Client: My target is a NADAR domain-containing protein from Tupanvirus, possibly just one domain of it. The site spans its N-terminal region and helices and loops further along the chain.

The target sequence is MDIKPEDIDFSIYFKQYGFNKNSNFVAFYGNKGQDIFGNFYELSKFIKYNDVVANNIEALYHSCKFSDPNIKTKFNKLTGLQAFYLSRKYKNYVRTNWDDIKDSIMLDLLRIKFSLVLPLTILLSTGSRYLVEHNPVQGRDCYWSDNRDGSGKNKLGILLMKIRGEKFGTGIVEKPTDYLDWLKIQNN

The starting design, a 63-residue minibinder, is MFEDFSKKNLREIVVVLDKLLAYLDKEQAEIVASPDFNKDEYEYKEKLKKAIRKFKKKVKKEL

Consultant: All structures and binding effects here are a model's predictions, not measurements. Each variant is compared with the parent sequence, the best binder so far.

Client: Take K47R, in the binder's second helix, where lysine rests against target Pro5. How should it rank?

Consultant: Above the parent sequence in predicted binding, so it stays. Arginine keeps that contact and adds a salt bridge to target Glu6, the likely source of the gain.

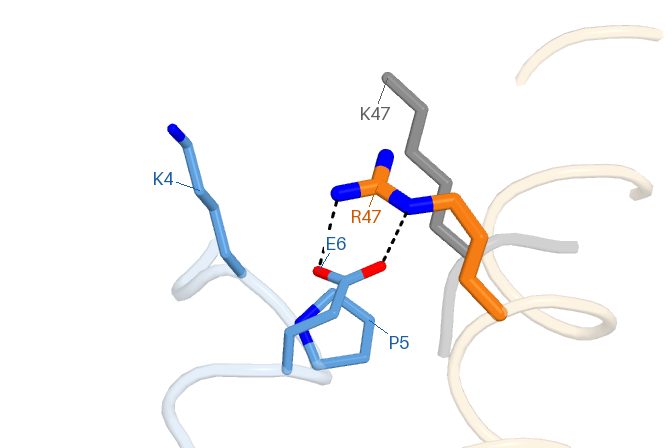
K47R beside target Lys4, Pro5 and Glu6, with the old side chain gray, the new one orange and target residues blue. Only one of the repeated predictions is pictured each time, with dashes for its possible hydrogen bonds; the discussion ignores those that don't recur across predictions.

Client: What is the verdict on E3L with Y44F? Our loop residue Glu3 grazes target Lys15; our second-helix Tyr44 touches target Asp2 and Pro5 and hydrogen-bonds to the Ile3 backbone.

Consultant: Unfavourable; predicted binding drops. Leu3 finds no lasting partner, and Phe44 retains only Pro5. Losing tyrosine's hydrogen-bonding hydroxyl may matter, though neither mutation is isolated.

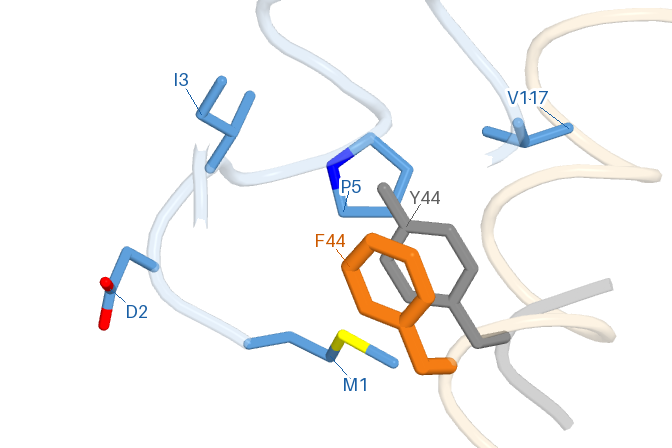
Y44F near target Asp2, Ile3 and Pro5.

Client: Are F5L, E12Q and L20M together harmful or helpful? Our loop's Phe5 touches target Phe14, Lys15, Phe19 and Asn20. In our first helix, Glu12 meets target Phe19, and Leu20 meets target Thr121 and Leu124.

Consultant: Harmful, the model suggests. Gln12 and Met20 keep their contacts, with Met20 adding target Leu120, but Leu5 reaches only Asn20. Losing the broad aromatic ring plausibly hurts.

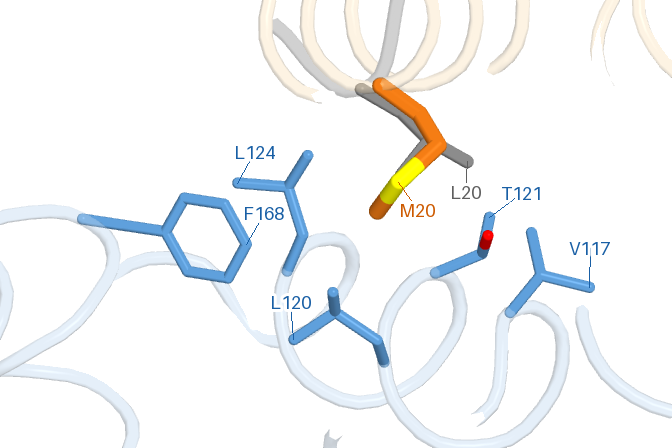
L20M near target Leu120, Thr121 and Leu124.

Client: How does affinity change with L17A, L20I and Y44N? Our first-helix Leu17 touches target Phe14, while our Leu20 and Tyr44 sit as before.

Consultant: Predicted affinity falls sharply, and the binder cannot be placed reliably. Shortening residues on both helices may remove too much packing, but blame cannot be divided.

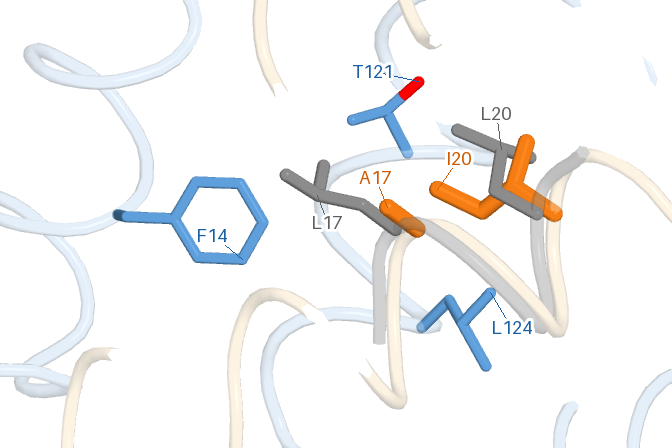
L20I and L17A near target Phe14, Thr121 and Leu124.

Client: Do L20T and F55Q enhance binding? Our Leu20 still meets target Thr121 and Leu124, and our second-helix Phe55 covers target Phe10, Ser11 and Phe14.

Consultant: Yes, in the prediction, and both carry forward. Thr20 hydrogen-bonds to target Thr121. Gln55 still touches Phe10 and hydrogen-bonds to the target backbone at Ile8 and Phe10. Our Asp4 also gains a salt bridge to target Lys15. These polar pairings may outweigh the lost hydrophobic surface.

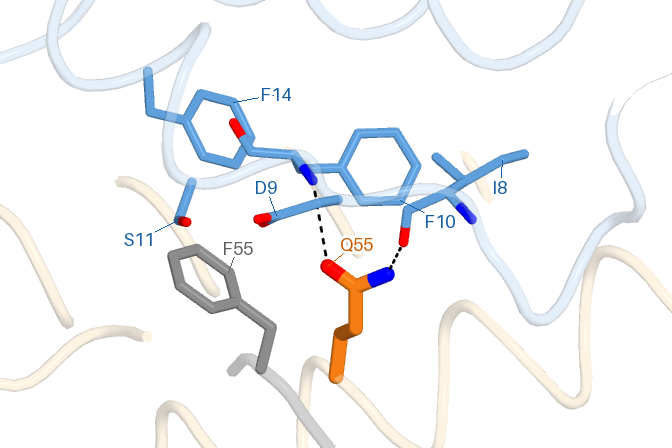
F55Q near target Ile8, Phe10, Ser11 and Phe14.

Client: Rate V16L. Our first-helix Val16 lies against target Phe14, Phe19, Leu124 and Ser125.

Consultant: Strongly negative for predicted affinity. Leucine loses Phe19 and keeps the rest. It may fit poorly in this arrangement, though the contacts hardly explain so large a drop.

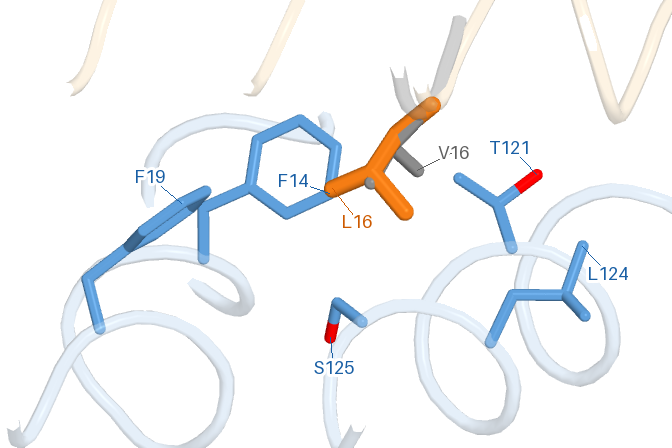
V16L among target Phe14, Phe19, Leu124 and Ser125.

Client: Where do E12K and I13G rank? Our Glu12 touches target Phe19, and its neighbour Ile13 touches target Phe14 and Phe19.

Consultant: Below the parent sequence in modelled binding. Lys12 holds its contact, but Gly13 only brushes Phe19. Glycine offers no side chain and tends to loosen helices, making it the likelier culprit.

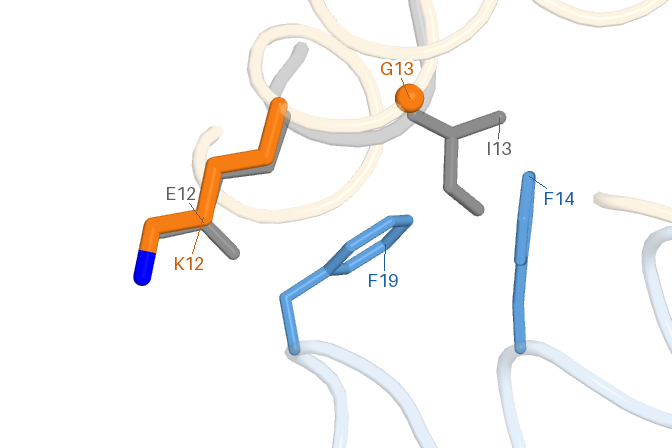
I13G and E12K beside target Phe14 and Phe19.

Client: Your verdict on F5V with K19F? Our Phe5 now touches target Ser11, Phe14 and Lys15, and our first-helix Lys19 touches target Leu124.

Consultant: Very unfavourable; predicted binding plunges, leaving no dependable bound arrangement. Valine may be too small to replace the ring, though K19F could contribute.

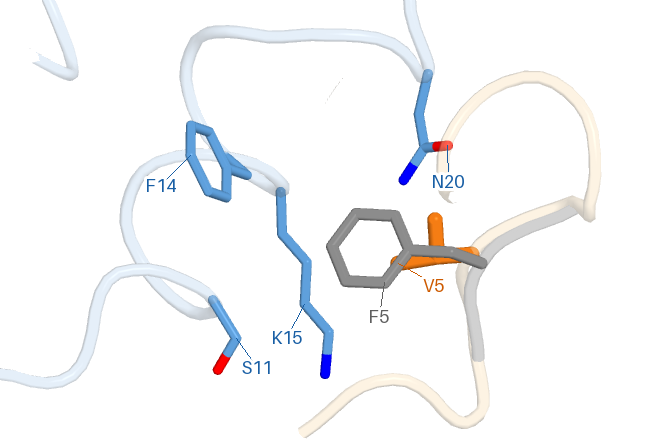
F5V, with the variant overlaid on the earlier pose, near target Ser11, Phe14 and Lys15.

Client: Do D4E, N9Q and I52A help or harm? Our loop's Asp4 pairs with target Lys15. Our first-helix Asn9 touches target Phe19 and hydrogen-bonds to Asn20, and our second-helix Ile52 touches target Phe10.

Consultant: They are predicted to help, and all stay. Glu4 keeps the salt bridge, Gln9 keeps only Phe19, and Ala52 skims target Val117. Elsewhere, our Phe5, Thr20 and Tyr23 gain packing while our Val16 and Leu17 lose some. The contacts offer no clear explanation.

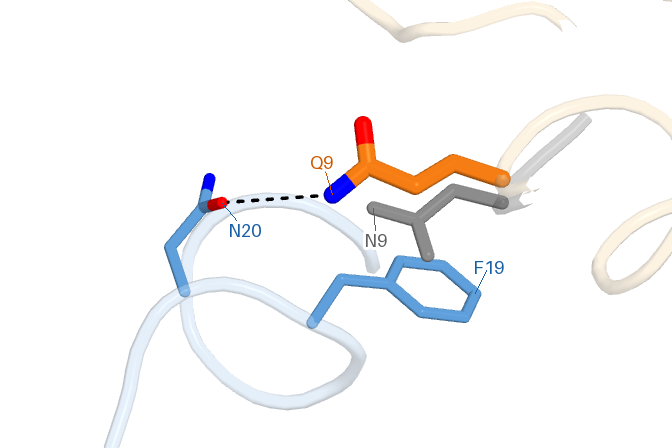
N9Q beside target Phe19 and Asn20.

Client: What happens to affinity with Y23Q, A51V and Q55F? Our first-helix Tyr23 touches target Leu120, Lys167 and Phe168, hydrogen-bonding to Lys167. Our second-helix Ala51 meets target Pro5, and our Gln55 bonds to the target backbone.

Consultant: Predicted affinity falls steeply, with no trustworthy placement. Losing tyrosine's ring or the glutamine's hydrogen bonds at position 55 could be responsible.

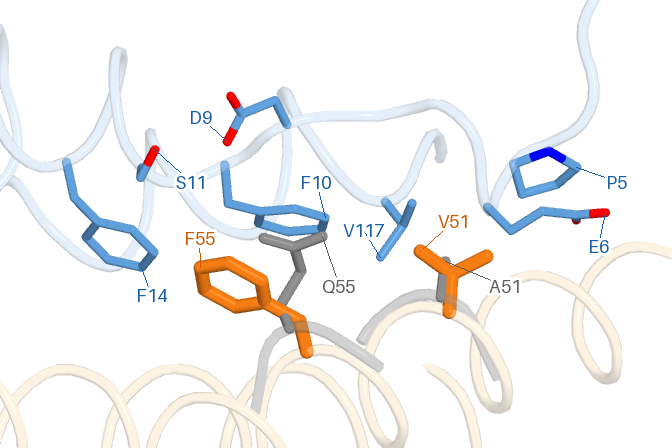
Q55F and A51V near target Pro5, Glu6 and Phe10.

Client: Is binding enhanced by Q9F, I13M and V16A? Our Gln9 touches target Phe19, our Ile13 target Phe14 and Phe19, and our Val16 target Phe14, Leu124 and Ser125.

Consultant: No, predicted binding is greatly diminished. The binder shifts: its Phe9 and Met13 touch only target Phe14, which Ala16 no longer reaches. Its Phe5 also leaves target Phe19, and uncovering that ring is probably costly.

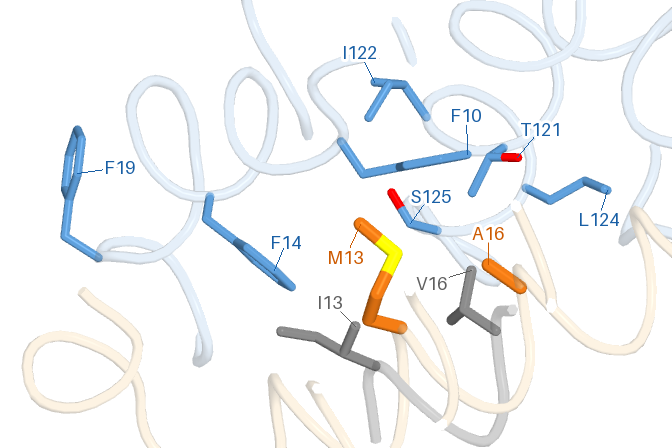
V16A and I13M near target Phe14, Phe19 and Leu124.

Client: Rate V16L, T20L and A51V together. Our Val16 and Ala51 sit as just described; our Thr20 touches target Leu120 and hydrogen-bonds to Thr121.

Consultant: Positive for predicted affinity, making this the parent sequence. The binder shifts. Leu16 meets target Phe14, Leu124 and Gly127; Leu20 spans target Phe10 and Leu124; Val51 touches target Pro5 and Glu6. Our Lys19 gains a hydrogen bond to the target's Phe168 backbone. V16L alone fared badly, so its companions probably enable a seating that accommodates it.

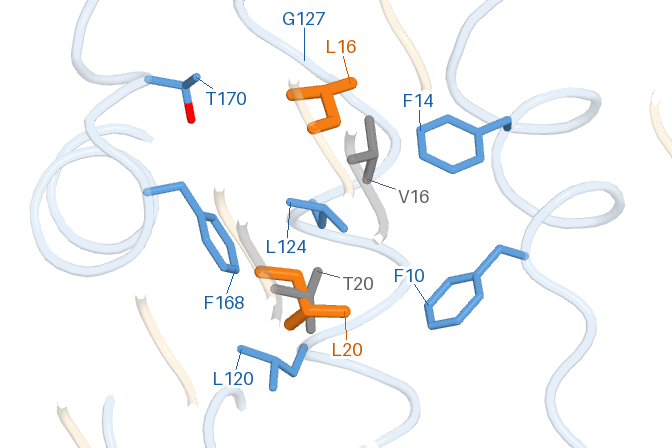
V16L and T20L near target Phe10, Phe14, Leu124 and Gly127.

Client: How does L17G rank? Our Leu17 now touches target Phe10 and Phe14.

Consultant: Far below the parent sequence in predicted binding. Glycine makes no stable contact, and our Phe5 and Ala52 lose target Phe14 and Phe10, respectively. Leucine likely supports this whole hydrophobic cluster.

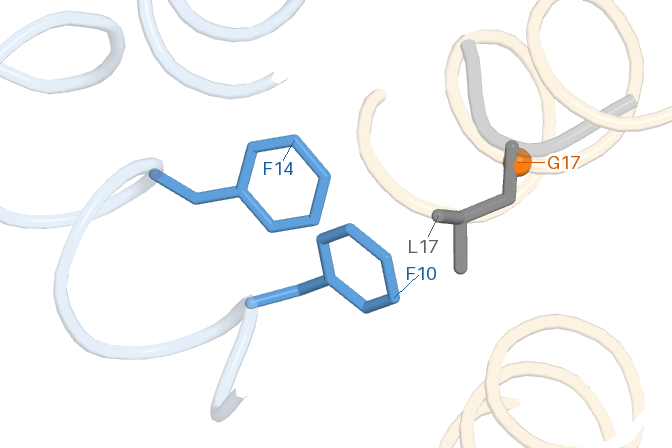
L17G beside target Phe10 and Phe14.

Client: And the verdict on R47A with Q55M? Our Arg47 touches target Pro5 and pairs with Glu6; our Gln55 bonds to the target's Ile8 and Phe10 backbone.

Consultant: Strongly unfavourable for predicted binding. Ala47 keeps Pro5 and Met55 touches target Phe10 and Ser11, but the binder shifts and its N-terminus loses contacts. Neither side chain can replace the polar interactions, a likely cause.

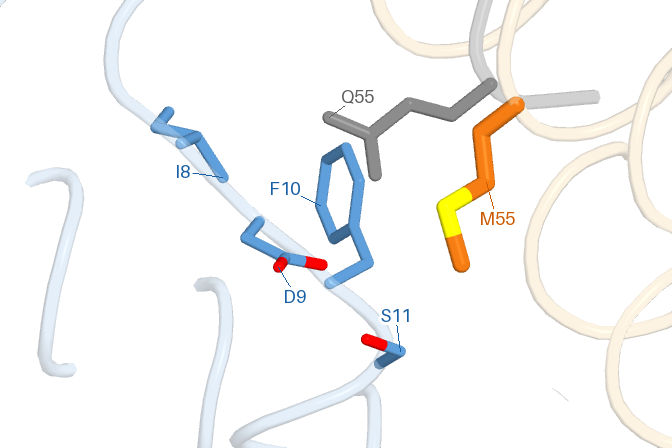
Q55M near target Ile8, Phe10 and Ser11.

Client: Are E4Q and Y44K harmful or helpful? Our Glu4 pairs with target Lys15; our Tyr44 touches target Pro5 and Val117 and bonds to the Ile3 backbone.

Consultant: Very harmful, by prediction, and the binder's position becomes uncertain. Neutralising the acid or putting a charge against those hydrophobic residues might each explain it.

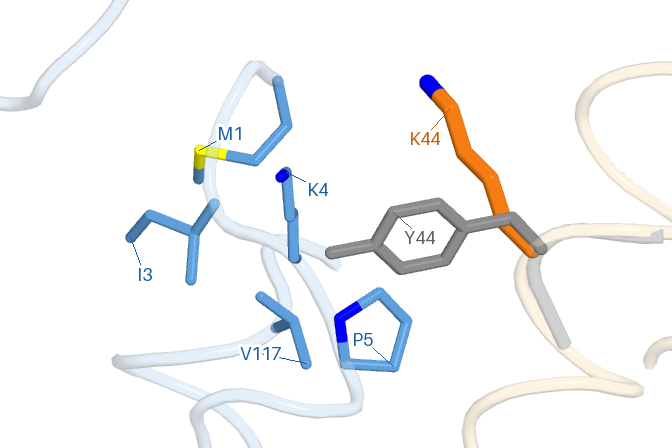
Y44K, with the variant overlaid on the earlier pose, near target Ile3, Pro5 and Val117.

Client: Which design comes out best?

Consultant: The one combining D4E, N9Q, V16L, K47R, A51V, I52A and F55Q, with Leu20 restored. Its predicted binding is far better than the starting design's, and its interface is confidently modelled.

Its sequence is MFEEFSKKQLREIVVLLDKLLAYLDKEQAEIVASPDFNKDEYEYKERLKKVARKQKKKVKKEL

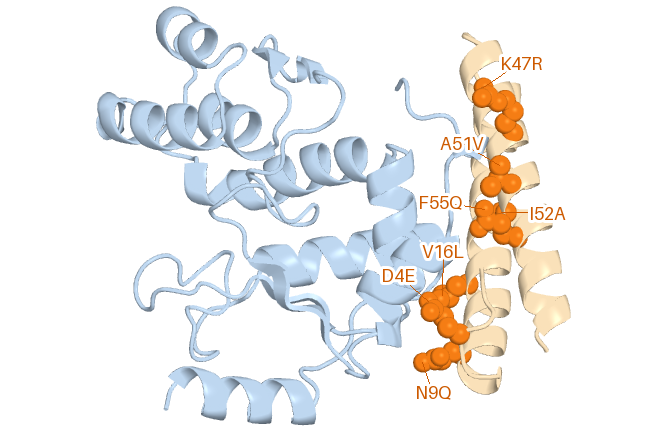
The final complex, target pale blue and binder pale orange, with side chains that differ from the start as orange spheres.

Client: So what does this target want?

Consultant: The predictions favor hydrophobic cover for target Phe10, Phe14, Phe19 and Leu124, supplied by binder Phe5, Ile13, Leu17 and Leu20. Leucine at binder position 16 is favored only in company, here with Leu20 and Val51.

Around that core, they favor binder Arg47 for target Glu6, an acid at binder position 4 for target Lys15, and binder Gln55 for the target's Ile8 and Phe10 backbone. Binder Tyr23 and Tyr44 each combine packing with a hydrogen bond, to target Lys167 and the Ile3 backbone respectively.

They disfavor glycine at binder positions 13 and 17, smaller side chains at 5, and losing either tyrosine or those polar partners. Only K47R, V16L and L17G appear alone, so the other preferences are inferred from combinations.